Client: The target is an FeS cluster biogenesis domain-containing protein from Gammaproteobacteria, and the binder is a nanobody.
Target sequence: MTAQVYDPTTISMTPAAQDHVGQQIAREGAKALLLGVTDSGCNGYMYELSYLSKAPTAAKKFDFAGEVRVYVQEANWDIVCGTEIDYVIEGLNSSLKFNNPNADTLCGCGESFSIRGT
Starting nanobody, the first baseline: EVQLVESGGGLVQAGGSLRLSCAASGFTFAISDIYWYRQAPGKEREWVAAIGEHIPAKYADSVKGRFTISRDNSKNTVYLQMNSLKPEDTAVYYCNVLLRDGKHLEDFYWGQGTQVTVSS

Here is the predicted structure of the unmutated complex.
């Protein structure tokens, strides 16, 4: 797919990401994932994925296949909305990737971003 | 053990001010992200403000310009300065932190809350 559709009302996960995350949830014994951001050294944000021991009660909830549940705190929603979570294998390495069509990459590391329109 | 104790609530007239405190213990306060939430009668708990070591202060739209969150690491305390209070701000206010629960997992820890009542 040459471009993904930006939908700021939700977040999405590719099938590859759902399978990987489901395995990680089972391995860690977690109940849910929390998708958030942290401050980067480039005056921007970096995605942060947390494995939770309990489902939070005051966060946005998104259900995916394989009983994968991802939560987003309201404090981070304006940044995280519209993000697609993917799992990419490049040779012997693999990692989660976070695709946000409304984000601009900051600095050369590729991990820092900001949101268009401020 | 992790403890969060809110204080500073009370009854105030509209237009007035209050300063809430959240005293924390049992975890490494200086590196933790601390949140304020509130819950009005019959409503779901809603986010108000957040502050972290590496995350700048953030506010819900309904309180921007009126509330200020701050922290004092020497006292392990987070504050919420509430100015220009409105009857709609009436709620129980809670502080909250996300911490590792033993090894690899994280969990949210809540205080008991402090009541704020704003009369018209």
């Amino acid at each position: 797919m040459t471009a993904q559709v930006y939908d700021p009302t939700t977040i999405s996960m590719t099938p590859a990401a759902q399978d990987h995350v489901g395995q990680q949830i089972a391995r860690e014994g977690a109940k849910a994932l929390l998708l958030g951001v942290t401050d980067s050294g480039c005056n921007g944000y970096m995605y942060e994925l947390s494995y939770l021991s309990k489902a939070p009660t005051a966060a946005k909830k998104f259900d995916f296949a394989g009983e994968v549940r991802v939560y987003v705190q309201e404090a981070n929603w304006d940044i995280v909305c519209g993000t697609e979570i993917d799992y990419v294998i490049e040779g012997l390495n693999s990692s989660l990737k976070f695709n946000n069509p409304n984000a601009d990459t900051l600095c050369g590391c590729g991990e820092s971003f900001s949101i268009r329109g401020t | 053990e992790v403890q969060l104790v809110e204080s500073g609530g009370g009854l105030v007239q509209a237009g007035g001010s209050l300063r809430l405190s959240c005293a924390a213990s049992g975890f490494t306060f200086a590196i933790s992200d601390i949140y304020w939430y509130r819950q009005a009668p019959g409503k779901e708990r809603e986010w108000v403000a957040a502050i972290g070591e590496h995350i700048p202060a953030k506010y819900a739209d309904s309180v921007k310009g009126r509330f200020t969150i701050s922290r004092d690491n020497s006292k392990n305390t987070v504050y919420l300065q509430m100015n220009s209070l409105k009857p709609e701000d009436t709620a129980v206010y809670y502080c909250n932190v996300l911490l590792r629960d033993g090894k690899h997992l994280e969990d949210f820890y809540w205080g008991q809350g402090t009541q704020v009542t704003v009369s018209s």
Every structure and binding change discussed here is a model's prediction, not an observation. The first candidate combines Y35L in CDR1 with L105M and F108Y in CDR3. What do the original residues touch, and what happens?

Consultant: In the baseline, the binder's Tyr35 hydrogen-bonds to the target's Gln73 and packs against Gln73 and Ala75. Leu105 sits against the target's Ala30, Tyr51 and Ser53, while Phe108 covers Leu34, Pro56 and Gln73. The triple is expected to hurt badly, so the baseline stays. The model can't place the new side chains reliably, so the contacts don't show which mutation is to blame.

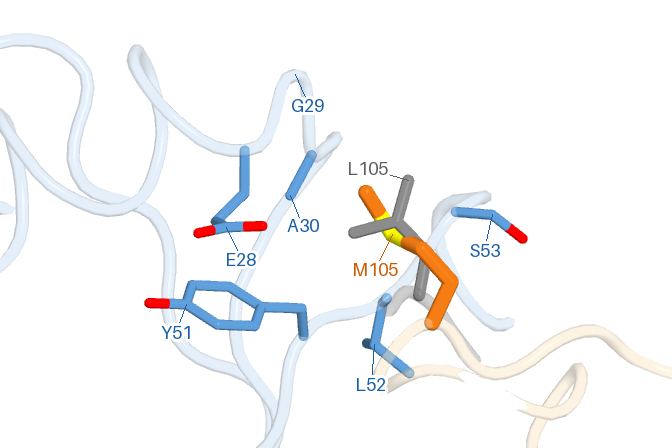
L105M on the binder, old side chain gray and new one orange, beside the target's Ala30, Tyr51 and Ser53 in blue. The close-ups each come from a single predicted structure, whose polar contacts are dashed; the text follows the consensus of the predictions, so the two can differ.

Client: The next candidate pairs Y35N with H54L in CDR2 and E106N in CDR3. Tyr35 has the contacts you describe. What about the other two?

Consultant: His54 packs on the target's Asp39. Glu106 hydrogen-bonds to Ser50, and its backbone bonds with Tyr51 and Ser53. Predicted binding is weaker, and the baseline is unchanged. Asn106 keeps those hydrogen bonds and Leu54 adds a contact with Thr38, but Asn35 only grazes Gln73 and Ala75, and Phe108 loses Leu34. The loss of aromatic surface at 35 is a plausible cause, though nothing here isolates it.

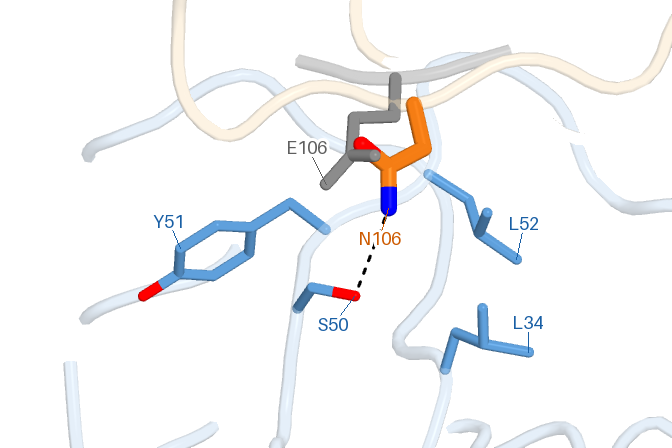
E106N on the binder, with the target's Ser50 and Tyr51 nearby.

Client: Now a single mutation in CDR3, D101L. Asp101 hydrogen-bonds to the target's Ser53. Does a greasy side chain do as well there?

Consultant: Computed binding goes down, so Asp101 stays. Leu101 makes only slight contact with Ser53. Elsewhere on the binder, Leu98 gains packing on the target's Leu34 and Leu105 on Leu52, and His104 gains a backbone bond with Tyr51. The likely cost is polar: leucine's side chain can't replace the hydrogen bond.

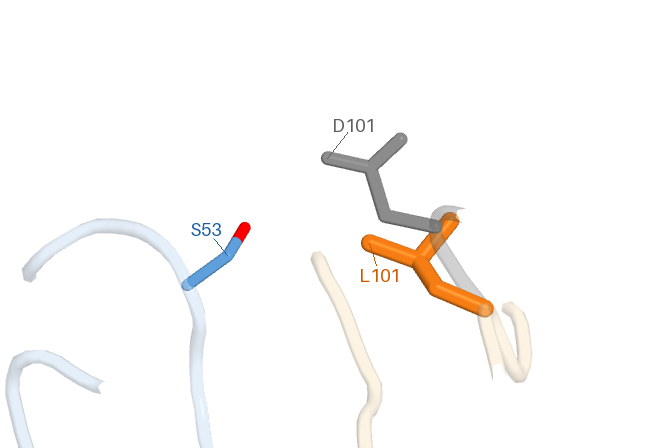
D101L on the binder, facing the target's Ser53.

Client: What about Y35Q, H104Y and D107T together? Tyr35 meets Gln73 and Ala75, and the other two are in CDR3.

Consultant: His104 packs on the target's Glu28, and Asp107 both packs on Lys54 and forms a salt bridge with it. This combination is expected to hurt a great deal, and the baseline holds. No trustworthy placement emerges for the new residues, so the contacts can't apportion the damage.

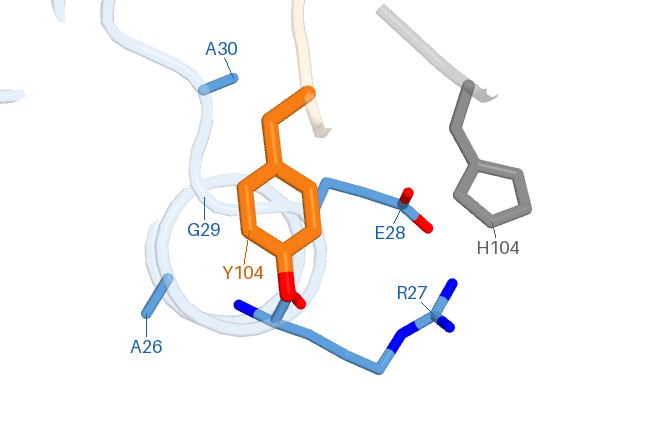
H104Y laid onto the earlier design's pose, near the target's Glu28.

Client: Take F108T alone, then. Phe108 lies on the target's Leu34, Pro56 and Gln73. Can a small, partly polar residue stand in?

Consultant: Predicted binding is weaker, so Phe108 remains. Thr108 has no lasting contact with the target, and the whole pose moves. Leu105 loses its packing on Ala30, Tyr51 and Ser53. The binder's Arg100 gains a salt bridge with Glu48, and Lys58 and Leu98 gain packing, yet the result is still worse. Threonine is probably too small to cover the surface that phenylalanine fills.

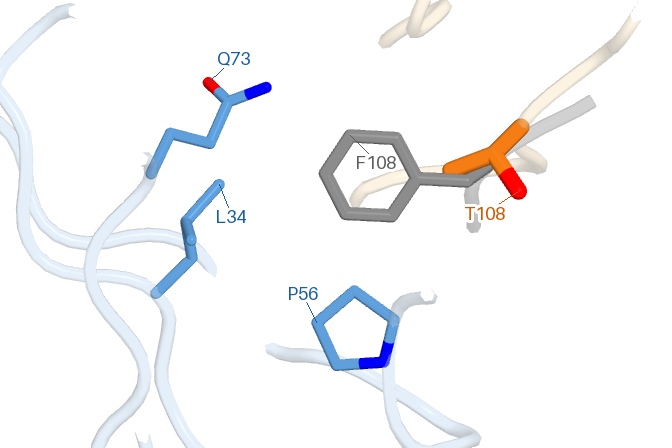
F108T on the binder, with the target's Leu34, Pro56 and Gln73.

Client: The following candidate joins Y35N, D107K and F108Y. So it changes the Gln73 and Ala75 contact, the salt bridge to Lys54, and the aromatic ring over Leu34, Pro56 and Gln73.

Consultant: Computed binding goes down sharply, and the baseline carries on. The modelled pose is too uncertain to read contacts from. D107K does put a positive charge where the baseline has a negative one facing the target's Lys54, so repulsion may contribute, but the three mutations can't be separated.

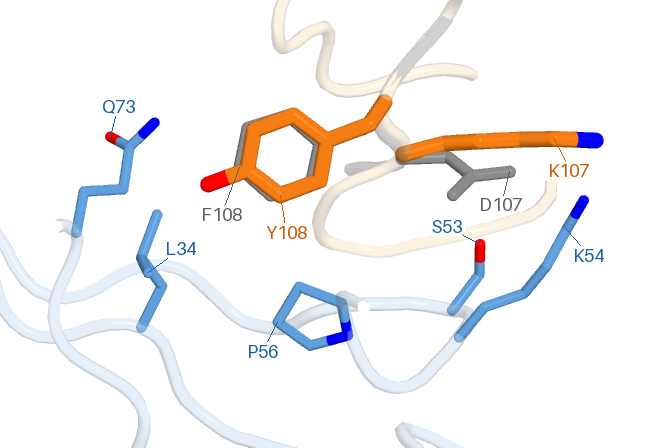
F108Y and D107K laid onto the earlier design's pose, near the target's Lys54, Pro56 and Gln73.

Client: Consider Y35W, L98V and F108L. Tyr35 and Phe108 have the contacts already given. Does Leu98, in CDR3, do much?

Consultant: Very little: it lightly brushes the target's Leu34, Ser50 and Leu52. The set is expected to hurt severely, so none of it is kept. Again the new side chains have no dependable position. Tryptophan keeps an aromatic ring at 35, but its own effect is hidden among the three, and the contacts offer no explanation.

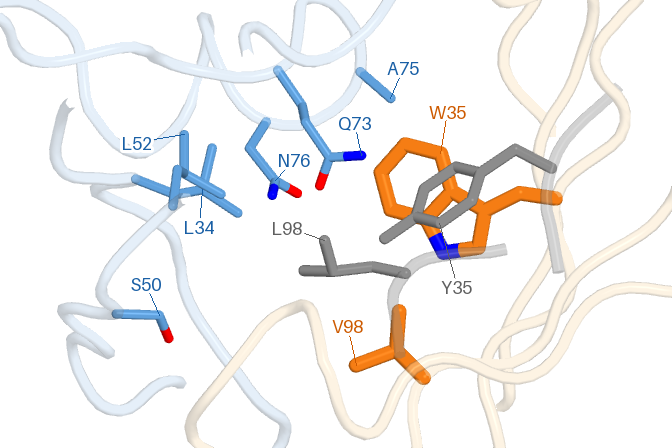
Y35W and L98V on the binder, with the target's Leu34, Gln73 and Ala75 among the residues drawn.

Client: E106P is next. Glu106 hydrogen-bonds to Ser50, while its backbone bonds with Tyr51 and Ser53. Proline can do much less of that.

Consultant: Even so, predicted binding is about the same, and the baseline keeps its glutamate. Pro106 has only faint contact with the target's Ser50 to Ser53 stretch, and Asp107 loses its packing on Lys54. Meanwhile the binder's Arg100 forms a salt bridge with Glu48 and a hydrogen bond to Ser50. Those new polar contacts may offset the ones lost.

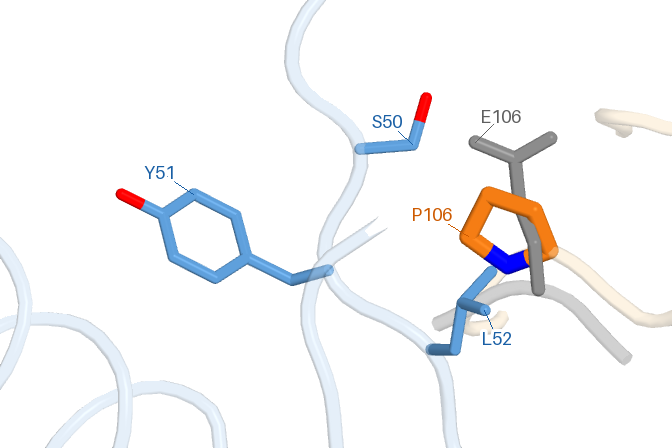
E106P on the binder, beside the target's Ser50, Tyr51 and Leu52.

Client: Back to 108 with F108W. The ring on Leu34, Pro56 and Gln73 becomes a larger one. Better coverage?

Consultant: Computed binding goes down, so phenylalanine stays. Trp108 still packs on the target's Pro56 and Gln73 but loses Leu34. Nearby, Leu105 gives up Ser53, Asp107 gives up its packing on Lys54, and the binder's Glu106 ends up close to Glu48, which has the same charge. Arg100 does gain a salt bridge with Glu48. The bulkier ring probably suits this spot less well.

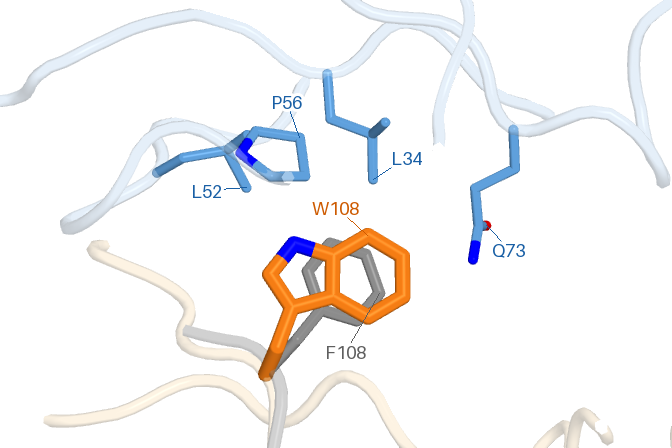
F108W on the binder, with the target's Leu34, Pro56 and Gln73.

Client: What does E106D do? The charge stays, the side chain is shorter, and the contacts at stake are Ser50, Tyr51 and Ser53.

Consultant: It is expected to make little difference, and Glu106 is retained. Asp106 keeps the hydrogen bond to Ser50 and the paired backbone bonds with Tyr51 and Ser53. The binder's Arg100 gains a salt bridge with Glu48, while Asp107 loses its own with Lys54. With one charge pair gained and another lost, a near tie is unsurprising.

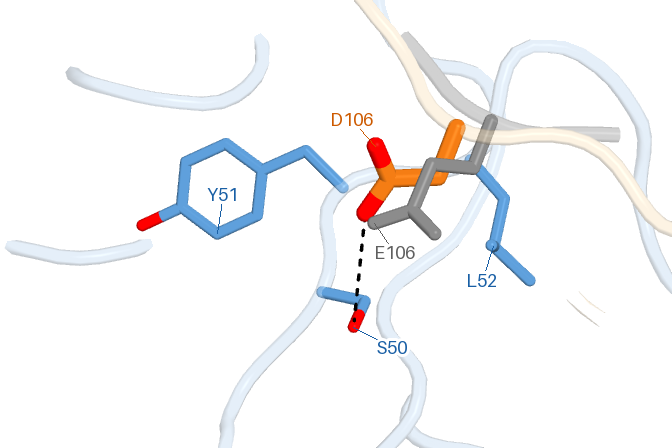
E106D on the binder, beside the target's Ser50 and Tyr51.

Client: In CDR2, H54S swaps the histidine packed on the target's Asp39 for something much smaller. Does that matter?

Consultant: Hardly: computed binding stays level, and the baseline keeps His54. Ser54 still packs on Asp39. The contact is probably modest with either side chain.

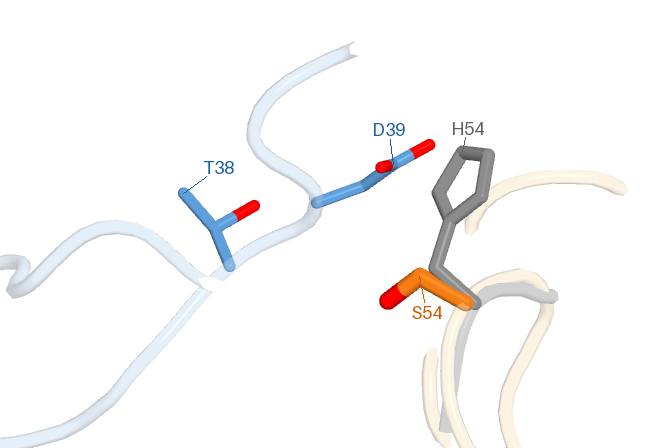
H54S on the binder, with the old binder laid onto the new pose, near the target's Thr38 and Asp39.

Client: And H54R, which places a positive charge against the same Asp39?

Consultant: There's no real change in predicted binding here either, so His54 stays. Arg54 packs on the target's Asp39, but no salt bridge appears in the model. Without that pairing, the added charge seems to bring little.

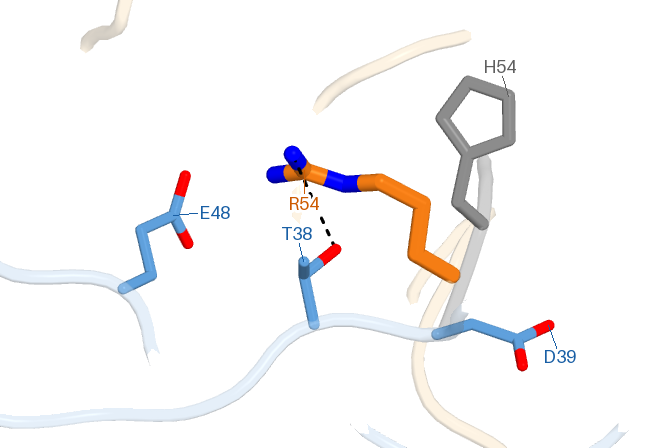
H54R on the binder, with the target's Thr38, Asp39 and Glu48.

Client: H104I, in CDR3, trades the histidine that packs on the target's Glu28 for a greasy, branched side chain. What follows?

Consultant: The candidate comes out roughly even with the baseline, with computed binding neither clearly up nor down, and His104 is kept. Ile104 still packs on Glu28 and adds Tyr51. Arg100 gains a salt bridge with Glu48, but Asp107 loses both its packing and its salt bridge with Lys54. The gains and losses may cancel.

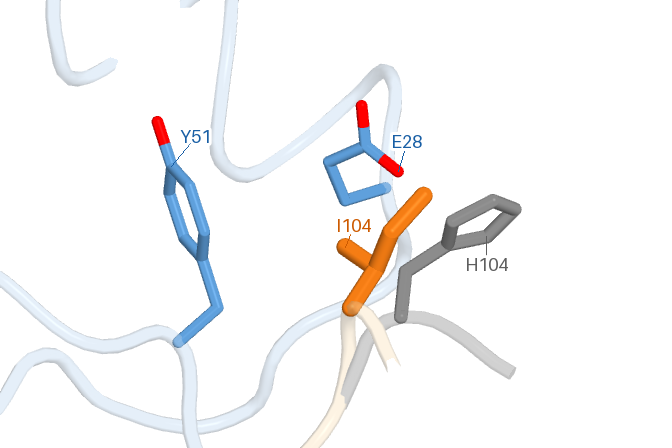
H104I on the binder, near the target's Glu28 and Tyr51.

Client: D107T now comes by itself. Asp107 packs on the target's Lys54 and forms a salt bridge with it.

Consultant: This one change is expected to hurt badly, so Asp107 stays. It also shows that D107T could be enough to sink the earlier triple that contained it. The model gives no reliable pose. Threonine has no charge to pair with Lys54, which is the likeliest reason, but only a partial one: the H104I candidate loses the same salt bridge at little cost.

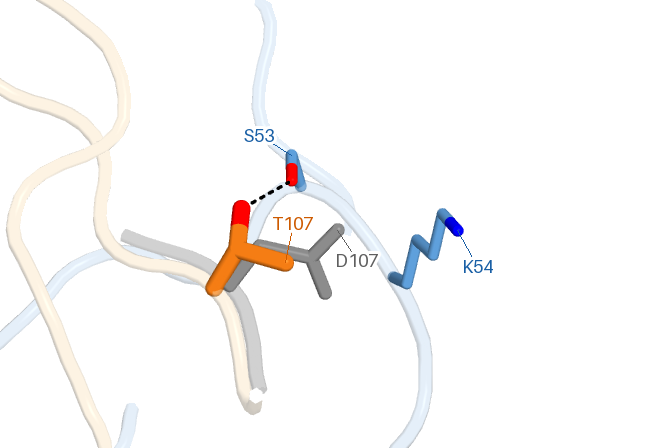
D107T on the binder, facing the target's Ser53 and Lys54.

Client: E106K reverses the charge at 106. The glutamate there bonds to Ser50 and, through its backbone, to Tyr51 and Ser53.

Consultant: Predicted binding is stronger, and E106K enters the baseline. Lys106 forms a salt bridge with the target's Glu48, packs on Ser50 and hydrogen-bonds to it, and keeps the paired backbone bonds with Tyr51 and Ser53. The likely reason is charge: lysine is attracted to Glu48, where glutamate would be repelled.

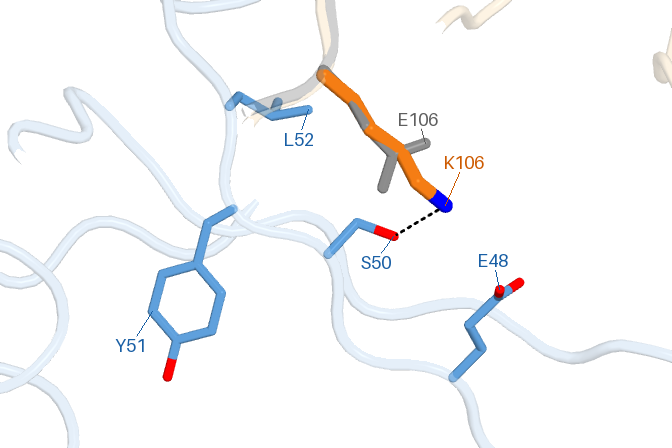
E106K on the binder, with the target's Glu48, Ser50 and Tyr51.

Client: With Lys106 in place, H54S comes round again. His54 still packs on Asp39.

Consultant: Once more it is expected to change next to nothing, and His54 remains. Ser54 now packs on the target's Thr38 instead of Asp39. Position 54 appears tolerant in both backgrounds.

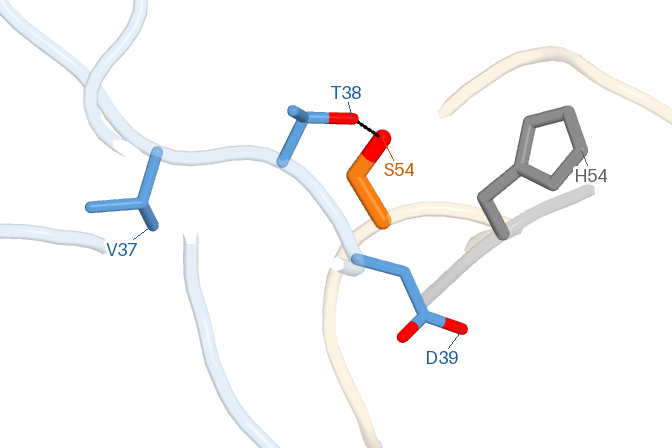
H54S on the Lys106 baseline, near the target's Val37, Thr38 and Asp39.

Client: D101L returns on this baseline too. Is losing the hydrogen bond to Ser53 still costly?

Consultant: Less so: computed binding is about level this time, though there is no gain to justify dropping Asp101. Leu101 again barely reaches the target's Ser53. The binder's Tyr37 gains a hydrogen bond to Glu74, His104 gains a backbone bond with Tyr51, and Phe108 trades Leu34 for Leu52. These gains may compensate, so the hydrogen bond from 101 looks useful but not essential.

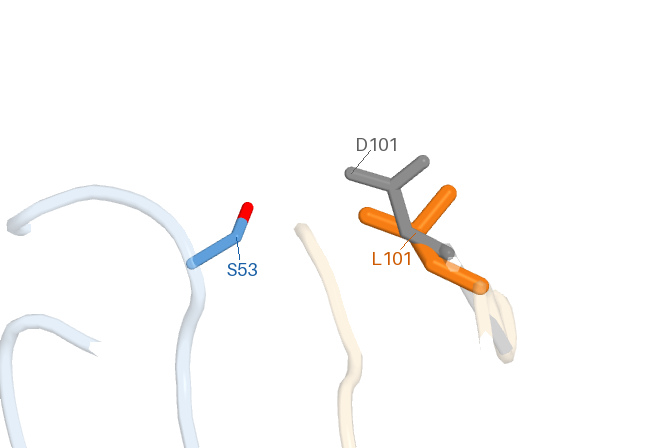
D101L on the Lys106 baseline, facing the target's Ser53.

Client: Next is a triple: A30P in CDR1, K58R in CDR2 and D107E in CDR3. What do those positions do beforehand?

Consultant: The binder's Ala30 has no steady contact. Lys58 packs on the target's Ala75 and hydrogen-bonds to its backbone, and Asp107 holds Lys54. Together, the three are expected to help, and all of them join the baseline. Glu107 keeps the packing and salt bridge with Lys54 and adds a hydrogen bond to Ser53. Arg58 touches Ala75 and Ile79 only lightly, and Pro30 still has no steady contact. The hydrogen bond to Gln73 passes from Tyr35 to Tyr37, and Ile55 packs on Val37 and Thr38. Glu107 offers the clearest new contact, but no candidate tests the three separately.

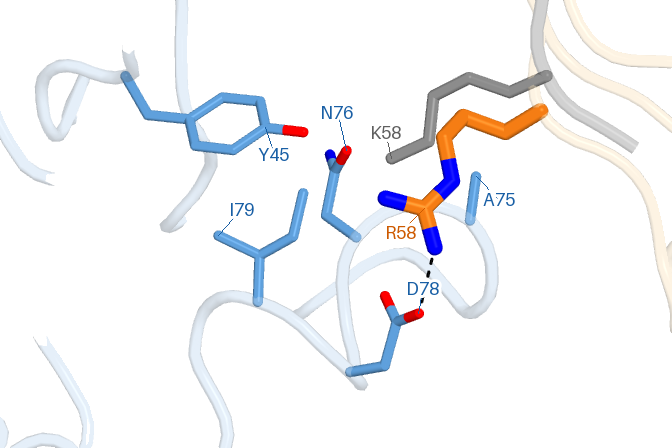
K58R on the binder, with the target's Ala75, Asn76 and Ile79 among the residues drawn.

Client: Then H54R, K106M and F108Y together. Here His54 packs on Asp39, Lys106 holds Glu48 and Ser50, and Phe108 covers Leu34, Leu52, Pro56 and Gln73.

Consultant: Predicted binding is about the same, so the baseline stands. Met106 loses the salt bridge to Glu48 and the hydrogen bond to Ser50, but keeps its backbone bonds and packs on the target's Arg116. Tyr108 loses Leu52 and gains a hydrogen bond to Gln73. Arg54 bonds to the backbone of Asp39, His104 to that of Glu28, and the binder's Asp33 pairs with Arg116. The new contacts may balance the lost ones.

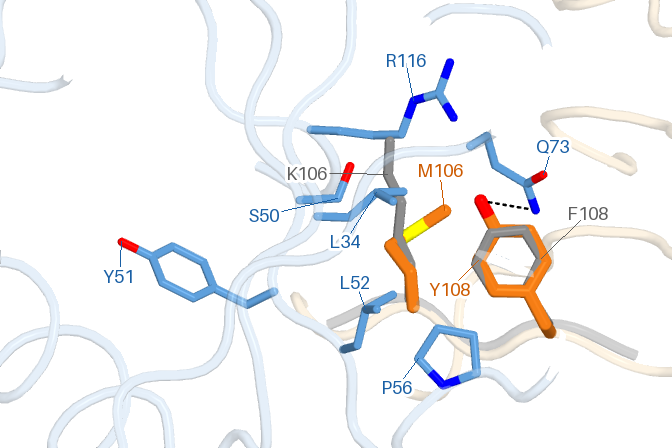
K106M and F108Y on the binder, with the target's Ser50, Gln73 and Arg116 among the residues drawn.

Client: Which design is best overall?

Consultant: The baseline carrying A30P, K58R, E106K and D107E. Its predicted binding is far stronger than the starting design's, although its modelled interface earns only moderate confidence.
Best design: EVQLVESGGGLVQAGGSLRLSCAASGFTFPISDIYWYRQAPGKEREWVAAIGEHIPARYADSVKGRFTISRDNSKNTVYLQMNSLKPEDTAVYYCNVLLRDGKHLKEFYWGQGTQVTVSS

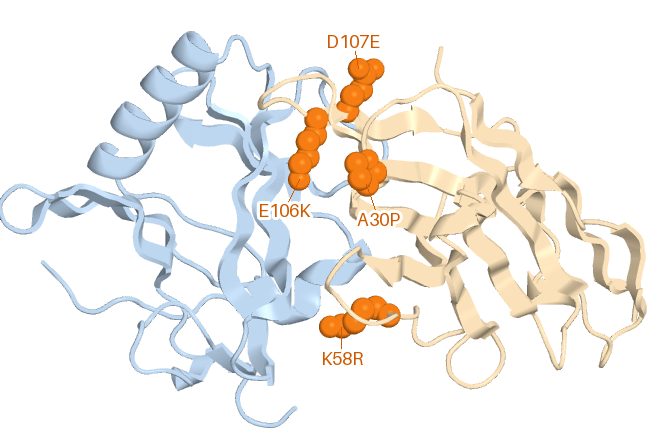
The whole final complex, target pale blue and nanobody pale orange, with the side chains that differ from the start as orange spheres.

Client: So what does this target want from a binder?

Consultant: The predictions favor a CDR3 that matches the target's charges and covers its greasy patch. At 106, lysine suits Glu48 and Ser50. It is the only single mutation expected to help, though other residues there come out level in some backgrounds. At 107, they favor an acidic side chain facing Lys54: aspartate works, glutamate belongs to a successful triple, and threonine alone is very costly. Lysine appears there only in a failing triple, but its charge is a reason for caution.

At 108, phenylalanine is the safest choice over Leu34, Pro56 and Gln73. Threonine and tryptophan are each worse alone, while tyrosine is tolerated in one combination and present in two poor ones. Leu105 packs nearby on Ala30, Tyr51 and Ser53, but is tested only within a poor triple.

Tyr35, against Gln73 and Ala75, is worth keeping. Every candidate that replaces it is predicted to bind less well, though always alongside other mutations. Asp101 is a sensible default for Ser53, since leucine never helps and hurts in one background. Positions 54 and 104 look more forgiving: serine or arginine at 54 and isoleucine at 104 change little. The separate effects of A30P and K58R remain unknown.

What to avoid, then, is losing the acid at 107, shrinking or enlarging the ring at 108, and changing several of these contact residues at once.